The starting design was a helical minibinder of 63 residues, modelled with its first two helices and the loop between them lying against a snake C-type lectin.

Target sequence: MGHFTFISLCLMPIFLSLSGAECYTCPIDWLSRNGLCYKLFDDTKTWPDAEIFCRKHKPGCHLTSIHSEAESADLAEYIYDYLKSEKNVWIGLNDPQKERIWEWTDRSSTNYTSWNEGEPNNSWNKEYCVHLLASQGYLKWNDTPCESLFAFICRCQF

Starting binder sequence: QDHSRLIEVAAKYVLHGPISAEIAIDILMDQGLSRETATRVLAEEIEVVAREEARRSGLSRSQ

A model of the two together, with the target as the first chain:
């Protein structure tokens, strides 16, 4: 039986029995939003190394996906508040087939996009990965070679 | 659906850095607002944010 203690509480859903309060807990300094936990990492990595880093926390952790304007705005504010120096930020979108077919690493839908004007402009036959643009307040997306070194955001379900 | 959260974040950005009002307006227009509407709602939200911050600082120009 999960119970409410305080601050960053996680309450197990208690079906049928006592309370229906859903409880979730994000680790300290992680952003909690709609039952998911996000963490900005200031240390720079290539996109593949960042994705591996996220996955090592547990199954269900990936570089973040983004599915709405409100989520995009929330993440942008979080990045602005916590990043130690201005730099671009990797997200979990790439073109693994090199055919301009963009996919989230968590396999969620790609219905929402926020491409910066003129993007994507990736070269054919190179693997391109997607980052948030510091120059656009982290509200717009750009594609770039996956070997670039950027900060990154993991999203996890704990 | 509505743009209220985006407008709020954009207004805070313009008030405190890191983006200019022109960049904020362009971002709002990319989401479907006309330039006239984007300019108006951004200006209104900046005023709301500034008034709220002035009130919290004890130098509020309270109503």

All structures and effects described here came from computational prediction and assessment of the interface, not from measurement.

Near the binder's N-terminus, His3 hydrogen-bonded to the target's Glu69. Along the first helix, Arg5 formed salt bridges with target Asp74 and Glu77, and Lys12 with Glu77. Leu6 rested against target Glu69 and Leu139, and Val9 against Ala73 and Glu77. Tyr13 sat among target Ala76, Tyr80 and Gly137, hydrogen-bonding to the Ala76 backbone. Further along the binder, Pro18 met target Tyr80, Ile19 and Ile23 met Gln136, Ile27 lay on Leu139 and Lys140, and Asp30 paired with Lys140.

The first design put leucine in place of the binder's Gly17 and methionine in place of Ile27. Predicted affinity fell sharply. Gly17 had only grazed target Tyr80, whereas Ile27 had covered Leu139 and Lys140. No reliable pose emerged, so a loop that needed glycine's flexibility was just one possible explanation. The starting design remained the running best.

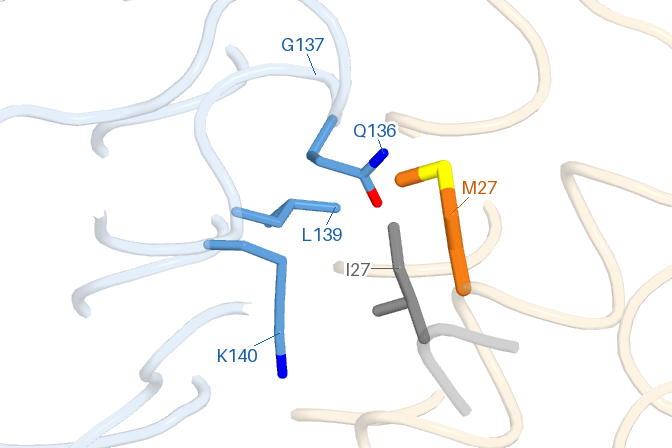
Methionine in place of Ile27, overlaid on the earlier pose, with the old side chain gray, the new one orange and target Gln136, Leu139 and Lys140 blue. Here and below, any dashes link polar atoms that lie close in one sampled model; a bond that most other predictions lack is treated as absent in the text.

With glutamate in place of Lys12 and methionine in place of Gln31, computed binding went far down. The binder could not be placed with confidence. Gln31 had made little contact, but Lys12 had paired with target Glu77, and reversing its charge plausibly turned attraction into repulsion.

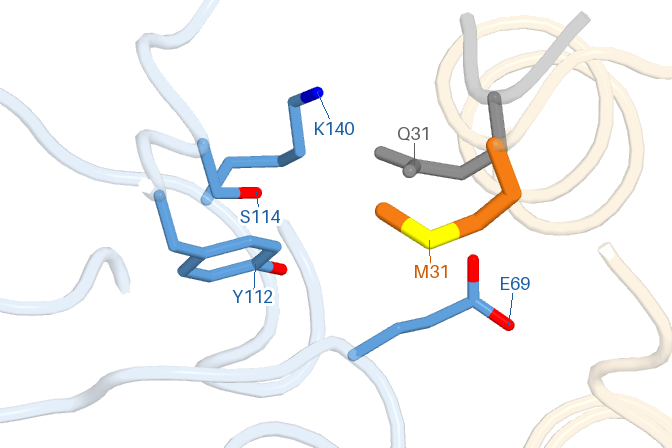
Methionine in place of Gln31, overlaid on the earlier pose near target Glu69, Ser114 and Lys140.

Lysine in place of Leu6, together with histidine in place of Tyr13, was predicted to weaken binding greatly. The new pose was uncertain. Lysine may have been too polar for a site against target Leu139, and histidine may have packed poorly where tyrosine had met Ala76 and Tyr80.

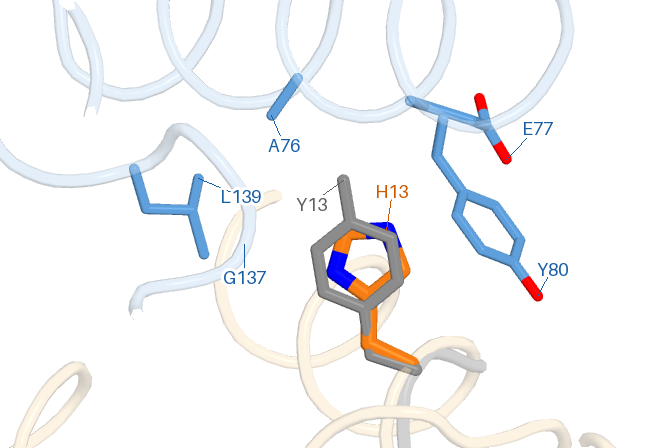
Histidine in place of Tyr13, overlaid on the earlier pose near target Ala76, Tyr80 and Gly137.

The next design carried phenylalanine in place of Leu6 and leucine in place of Val9, and the modelled interaction got much weaker. Both kept their old partners, with Phe6 adding target Ser72 and Leu9 adding Ala76. Elsewhere, however, His3, Tyr13 and Ile27 lost their packing against target Glu69, Ala76 and Lys140, respectively. The extra bulk probably kept neighbouring side chains from seating properly.

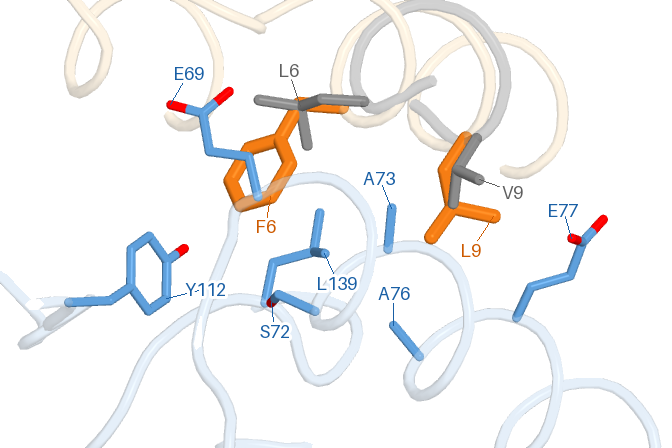
Phenylalanine in place of Leu6 and leucine in place of Val9, with target Glu69, Ser72, Ala73 and Ala76.

Serine in place of Asp30 and arginine in place of Gln31 were predicted to strengthen binding greatly. Position 30 exchanged its salt bridge to target Lys140 for a hydrogen bond, while Arg31 formed a salt bridge with target Glu69, which glutamine had scarcely reached. A long, positive side chain seemed well suited to that acid, although the two mutations were not tested separately. This design became the running best, and both were carried forward.

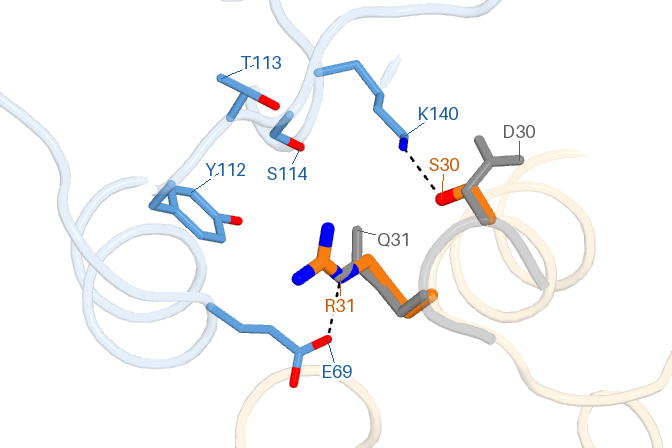
Serine in place of Asp30 and arginine in place of Gln31, with target Glu69 and Lys140.

With asparagine in place of Tyr13 and glutamine in place of Arg31, predicted affinity fell steeply. In the running best, Tyr13 had hydrogen-bonded to the target backbone and nestled against Ala76, Tyr80, Gly137 and Leu139. The shorter asparagine hardly reached this patch, and Gln31 gave up the salt bridge to target Glu69. Either loss could have mattered.

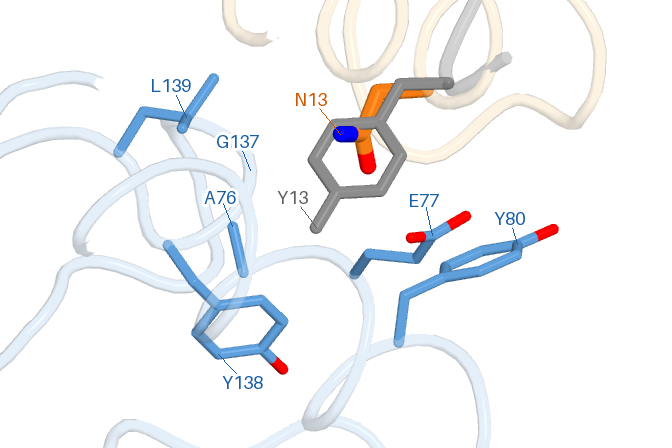
Asparagine in place of Tyr13, with target Ala76, Tyr80, Gly137 and Leu139.

Lysine in place of Leu6, now paired with valine in place of Pro18, was predicted to destabilize the complex severely. No dependable pose showed what became of Leu6's contacts with target Glu69 and Leu139, or Pro18's with Tyr80. This second result with lysine suggested that a nearby acid did not make position 6 a good home for a positive charge.

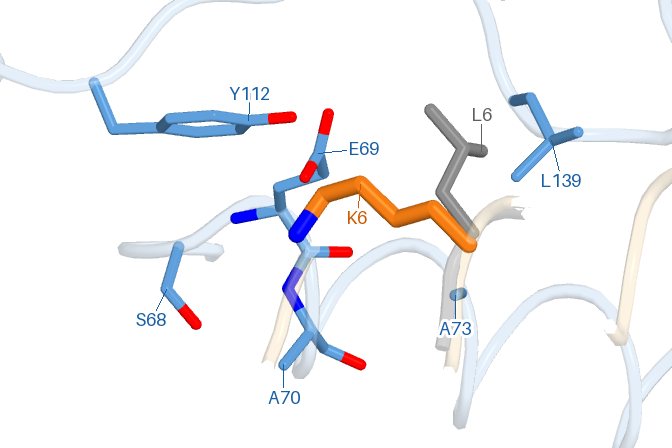
Lysine in place of Leu6, overlaid on the earlier pose near target Glu69, Ala73 and Leu139.

Next came tyrosine in place of Ile27 and glutamine in place of Ser30. Computed binding went down by a wide margin, and the binder's position was left in doubt. Ile27 had fitted against target Leu139 and Lys140, and Ser30 had hydrogen-bonded to that lysine. Two larger side chains a helical turn apart may have crowded the site.

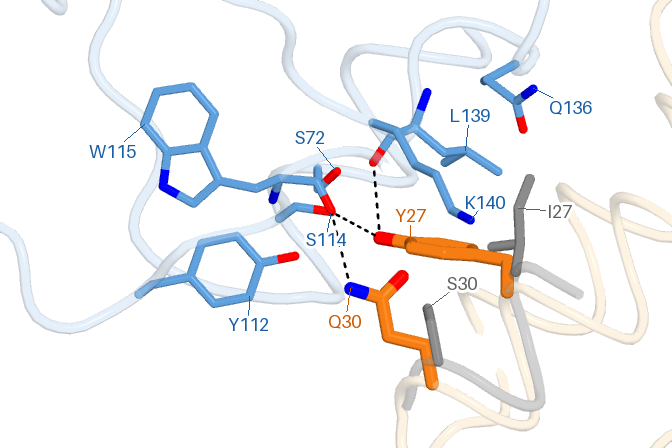
Tyrosine in place of Ile27 and glutamine in place of Ser30, with target Gln136, Leu139 and Lys140.

When serine stood in place of both Tyr13 and Ile19, the modelled interaction got far weaker. There was no trustworthy pose to inspect, but small, polar serines were unlikely to replace the ring's contact around target Tyr80 or the isoleucine's with Gln136.

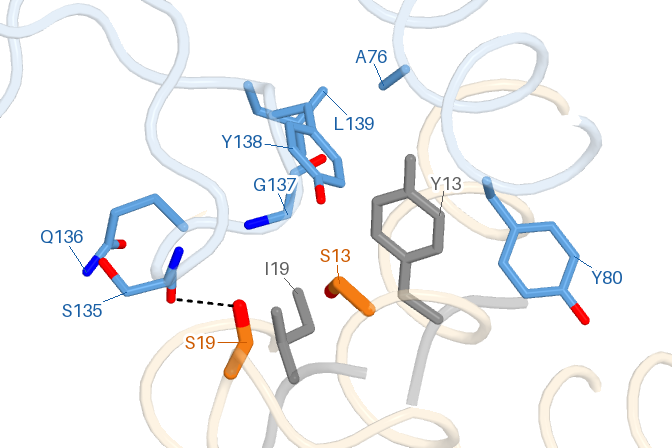
Serine in place of both Tyr13 and Ile19, with target Ala76, Tyr80, Gln136 and Gly137.

Phenylalanine in place of His3 and leucine in place of Ile23 were predicted to weaken binding substantially. Phe3 still leaned on target Glu69 but could not offer histidine's hydrogen bond. Leu23 only brushed target Gln136, and Ile19 and Ile27 lost their packing on Gln136 and Lys140, respectively, so side-chain branching may have mattered too. Arg31 gained hydrogen bonds to target Ser114 and the Leu139 backbone, but came close to the like-charged Lys140.

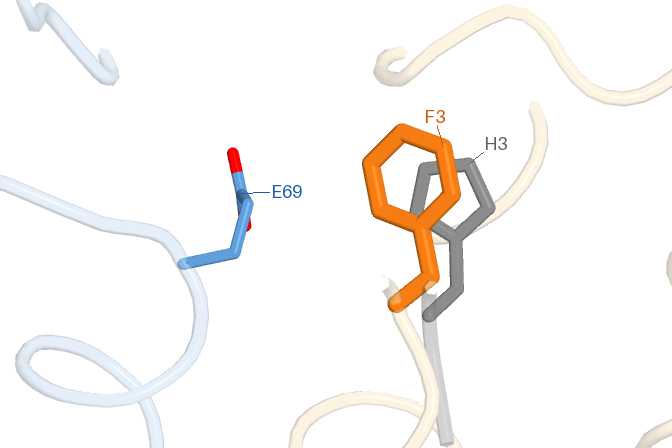
Phenylalanine in place of His3, with target Glu69.

With arginine in place of Pro18 and asparagine in place of Asp26, predicted affinity rose. Arg18 lay against target Tyr80 as proline had, and position 26 had no lasting target contact before or after. The gains appeared elsewhere: Lys12 added a salt bridge to target Asp81, and Ile27 reached Gln136. The loop may have settled differently, or the more positive binder may have better matched the target's acidic helix. Both mutations were kept in the new running best.

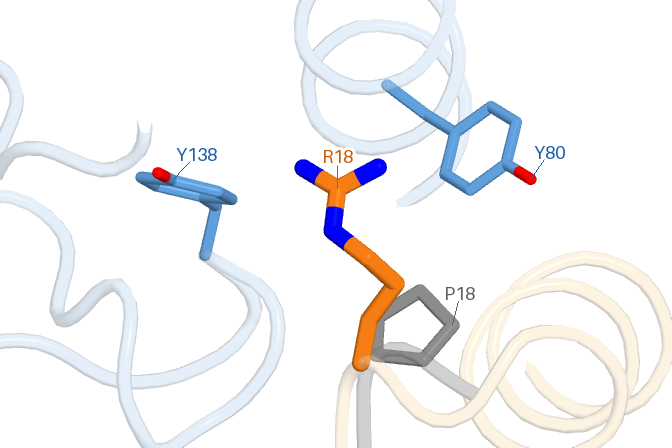
Arginine in place of Pro18, with target Tyr80 and Tyr138.

Phenylalanine in place of Tyr13 and alanine in place of Arg40 left computed binding about the same. Phe13 lacked tyrosine's hydrogen bonds to the backbone of target Ala76 and Tyr80, yet still packed against both residues and Gly137. Position 40 made no steady contact in either form. The hydroxyl therefore seemed dispensable, and the running best was unchanged.

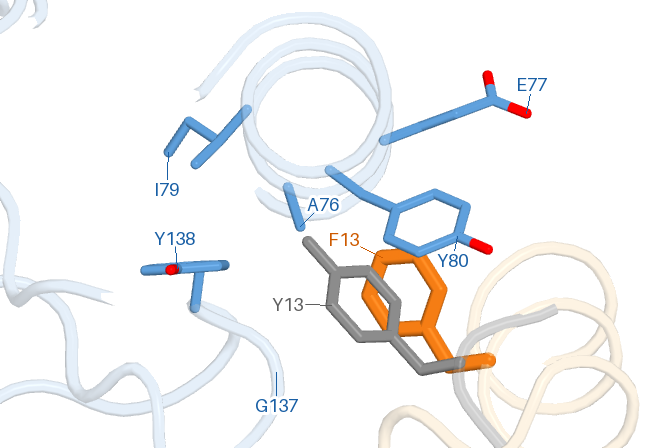
Phenylalanine in place of Tyr13, with target Ala76, Glu77, Tyr80 and Gly137.

Another design put tyrosine in place of Ala10 and glutamine in place of Arg18, which was predicted to destabilize the complex greatly. Its pose was unresolved. Ala10 had just skimmed target Leu139 and perhaps had no room for a ring, while replacing Arg18 removed a charge and may have disturbed the contact with Tyr80.

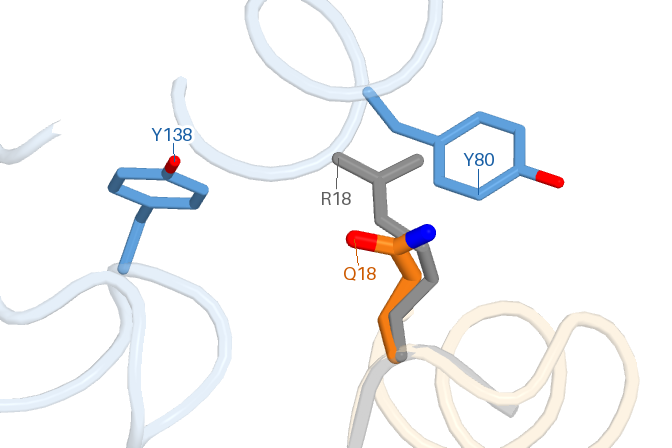
Glutamine in place of Arg18, overlaid on the earlier pose near target Tyr80 and Tyr138.

With arginine in place of Leu6 and asparagine in place of Ile27, predicted affinity fell a long way. No convincing arrangement of the complex was found. Both original side chains had lain against target Leu139, so the polar replacements probably deprived it of hydrophobic partners from both helices at once.

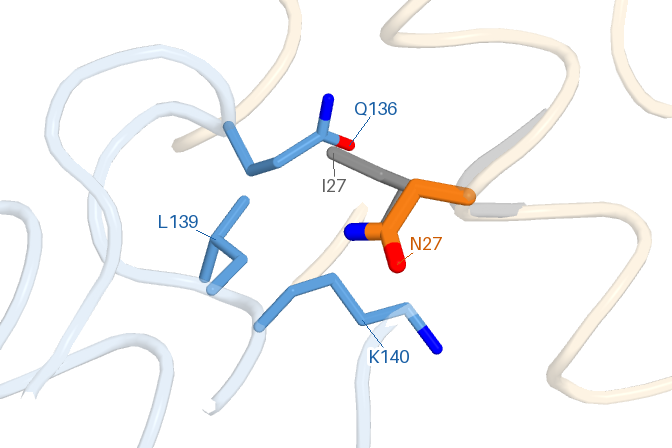
Asparagine in place of Ile27, overlaid on the earlier pose near target Gln136, Leu139 and Lys140.

Arginine in place of Tyr13 and alanine in place of Arg31 made the modelled interaction much weaker. Arg13 kept a hydrogen bond to the target's Ala76 backbone and contact with Tyr80 and Gly137, but no longer packed against Ala76 or Tyr138. Arg31 had by now been resting on target Glu69 and hydrogen-bonding to the Thr113 backbone, and alanine was too short for either. Val9 and Lys12 also lost packing, suggesting a broadly loosened interface despite a new hydrogen bond from His16 to target Tyr80.

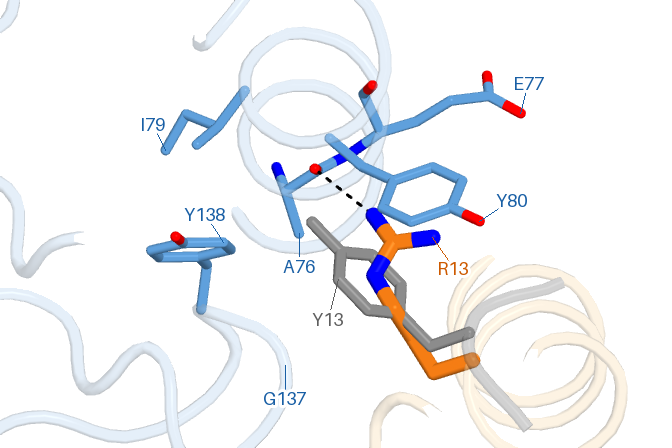
Arginine in place of Tyr13, with target Ala76, Tyr80, Gly137 and Tyr138.

Histidine in place of Lys12 came with threonine in place of Ile19, and computed binding went down sharply. The resulting pose was unreliable. Lys12 had bridged target Glu77 and Asp81, a role that the shorter, mostly neutral histidine was unlikely to fill, and threonine offered less nonpolar surface to target Gln136.

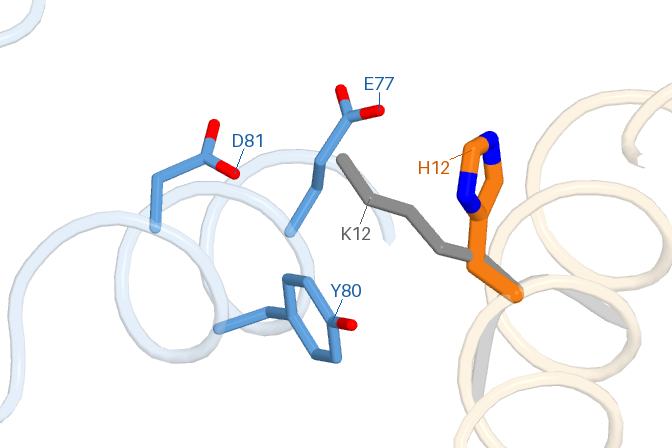
Histidine in place of Lys12, overlaid on the earlier pose near target Glu77, Tyr80 and Asp81.

Arginine in place of both Lys12 and Tyr13 was predicted to weaken binding severely. The model gave no firm placement. Position 12 kept the charge that had paired with target Glu77 and Asp81, so the cause may have been arginine's different shape there, or the arrival of a charge where Tyr13 had met target Ala76 and Tyr80.

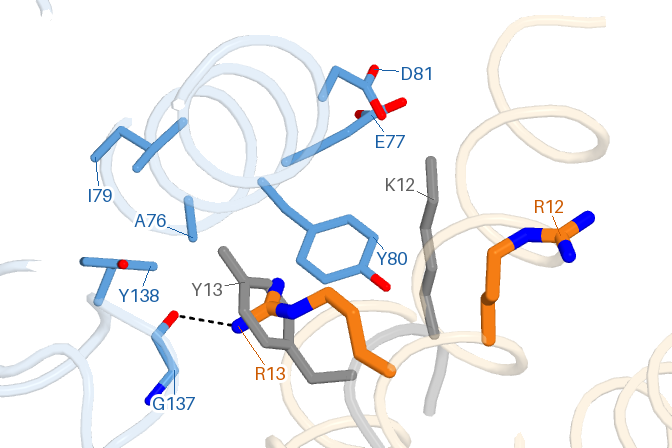
Arginine in place of both Lys12 and Tyr13, with target Ala76, Glu77, Tyr80 and Asp81.

With leucine in place of Tyr13 and arginine in place of Ser62, predicted affinity held roughly steady. Leu13 stayed against target Tyr80 and Gly137 without tyrosine's hydrogen bonds, and position 62 had no regular target contact either way. A sizeable hydrophobic side chain apparently sufficed at position 13, even without a ring. Neither mutation was carried forward.

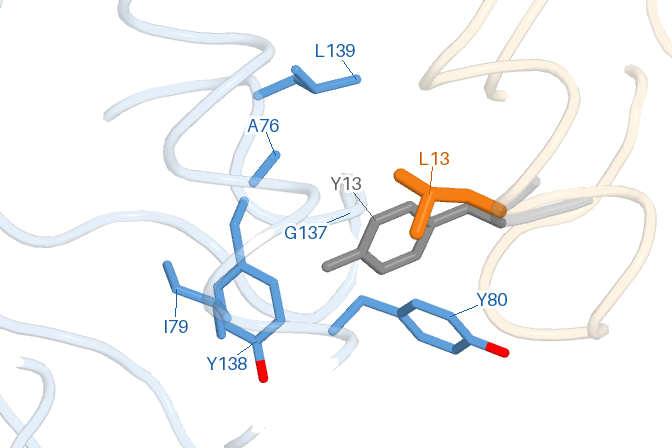
Leucine in place of Tyr13, with target Ala76, Tyr80 and Gly137.

The best design overall had arginine in place of Pro18, asparagine in place of Asp26, serine in place of Asp30 and arginine in place of Gln31. Its interface was confidently modelled, and its predicted affinity was far above that of the starting design.

Final binder sequence: QDHSRLIEVAAKYVLHGRISAEIAINILMSRGLSRETATRVLAEEIEVVAREEARRSGLSRSQ

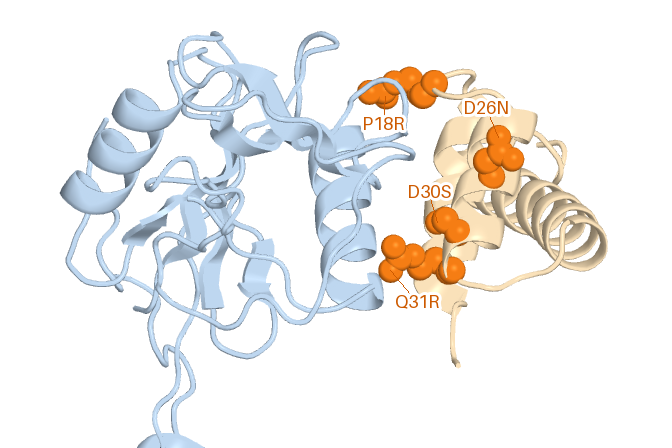
The whole final complex, with the target pale blue, the binder pale orange and the side chains that differ from the start as orange spheres.

Taken together, the predictions favored a closely fitted hydrophobic centre: Leu6 and Ile27 against target Leu139, Val9 against the target helix, and Ile19 and Ile23 against Gln136. Binder position 13 called for a sizeable, largely nonpolar side chain beside target Tyr80 and Gly137, with tyrosine, phenylalanine and leucine serving about equally. Around that centre, they favored positive residues facing the target's acids, with Arg5 at Asp74 and Glu77, Lys12 at Glu77 and Asp81, and Arg31 at Glu69. The preferred design also had hydrogen bonds from His3 to target Glu69 and from Ser30 to Lys140, along with Arg18 on Tyr80 and a neutral Asn26.

The predictions disfavored designs with extra bulk at binder positions 6, 9, 10 or 27, polar or charged replacements at 6, 13, 19 or 27, or the loss of His3, Lys12 or Arg31. Because mutations always came in pairs, these preferences were inferences, firmest where several designs agreed, as at positions 6, 13 and 27.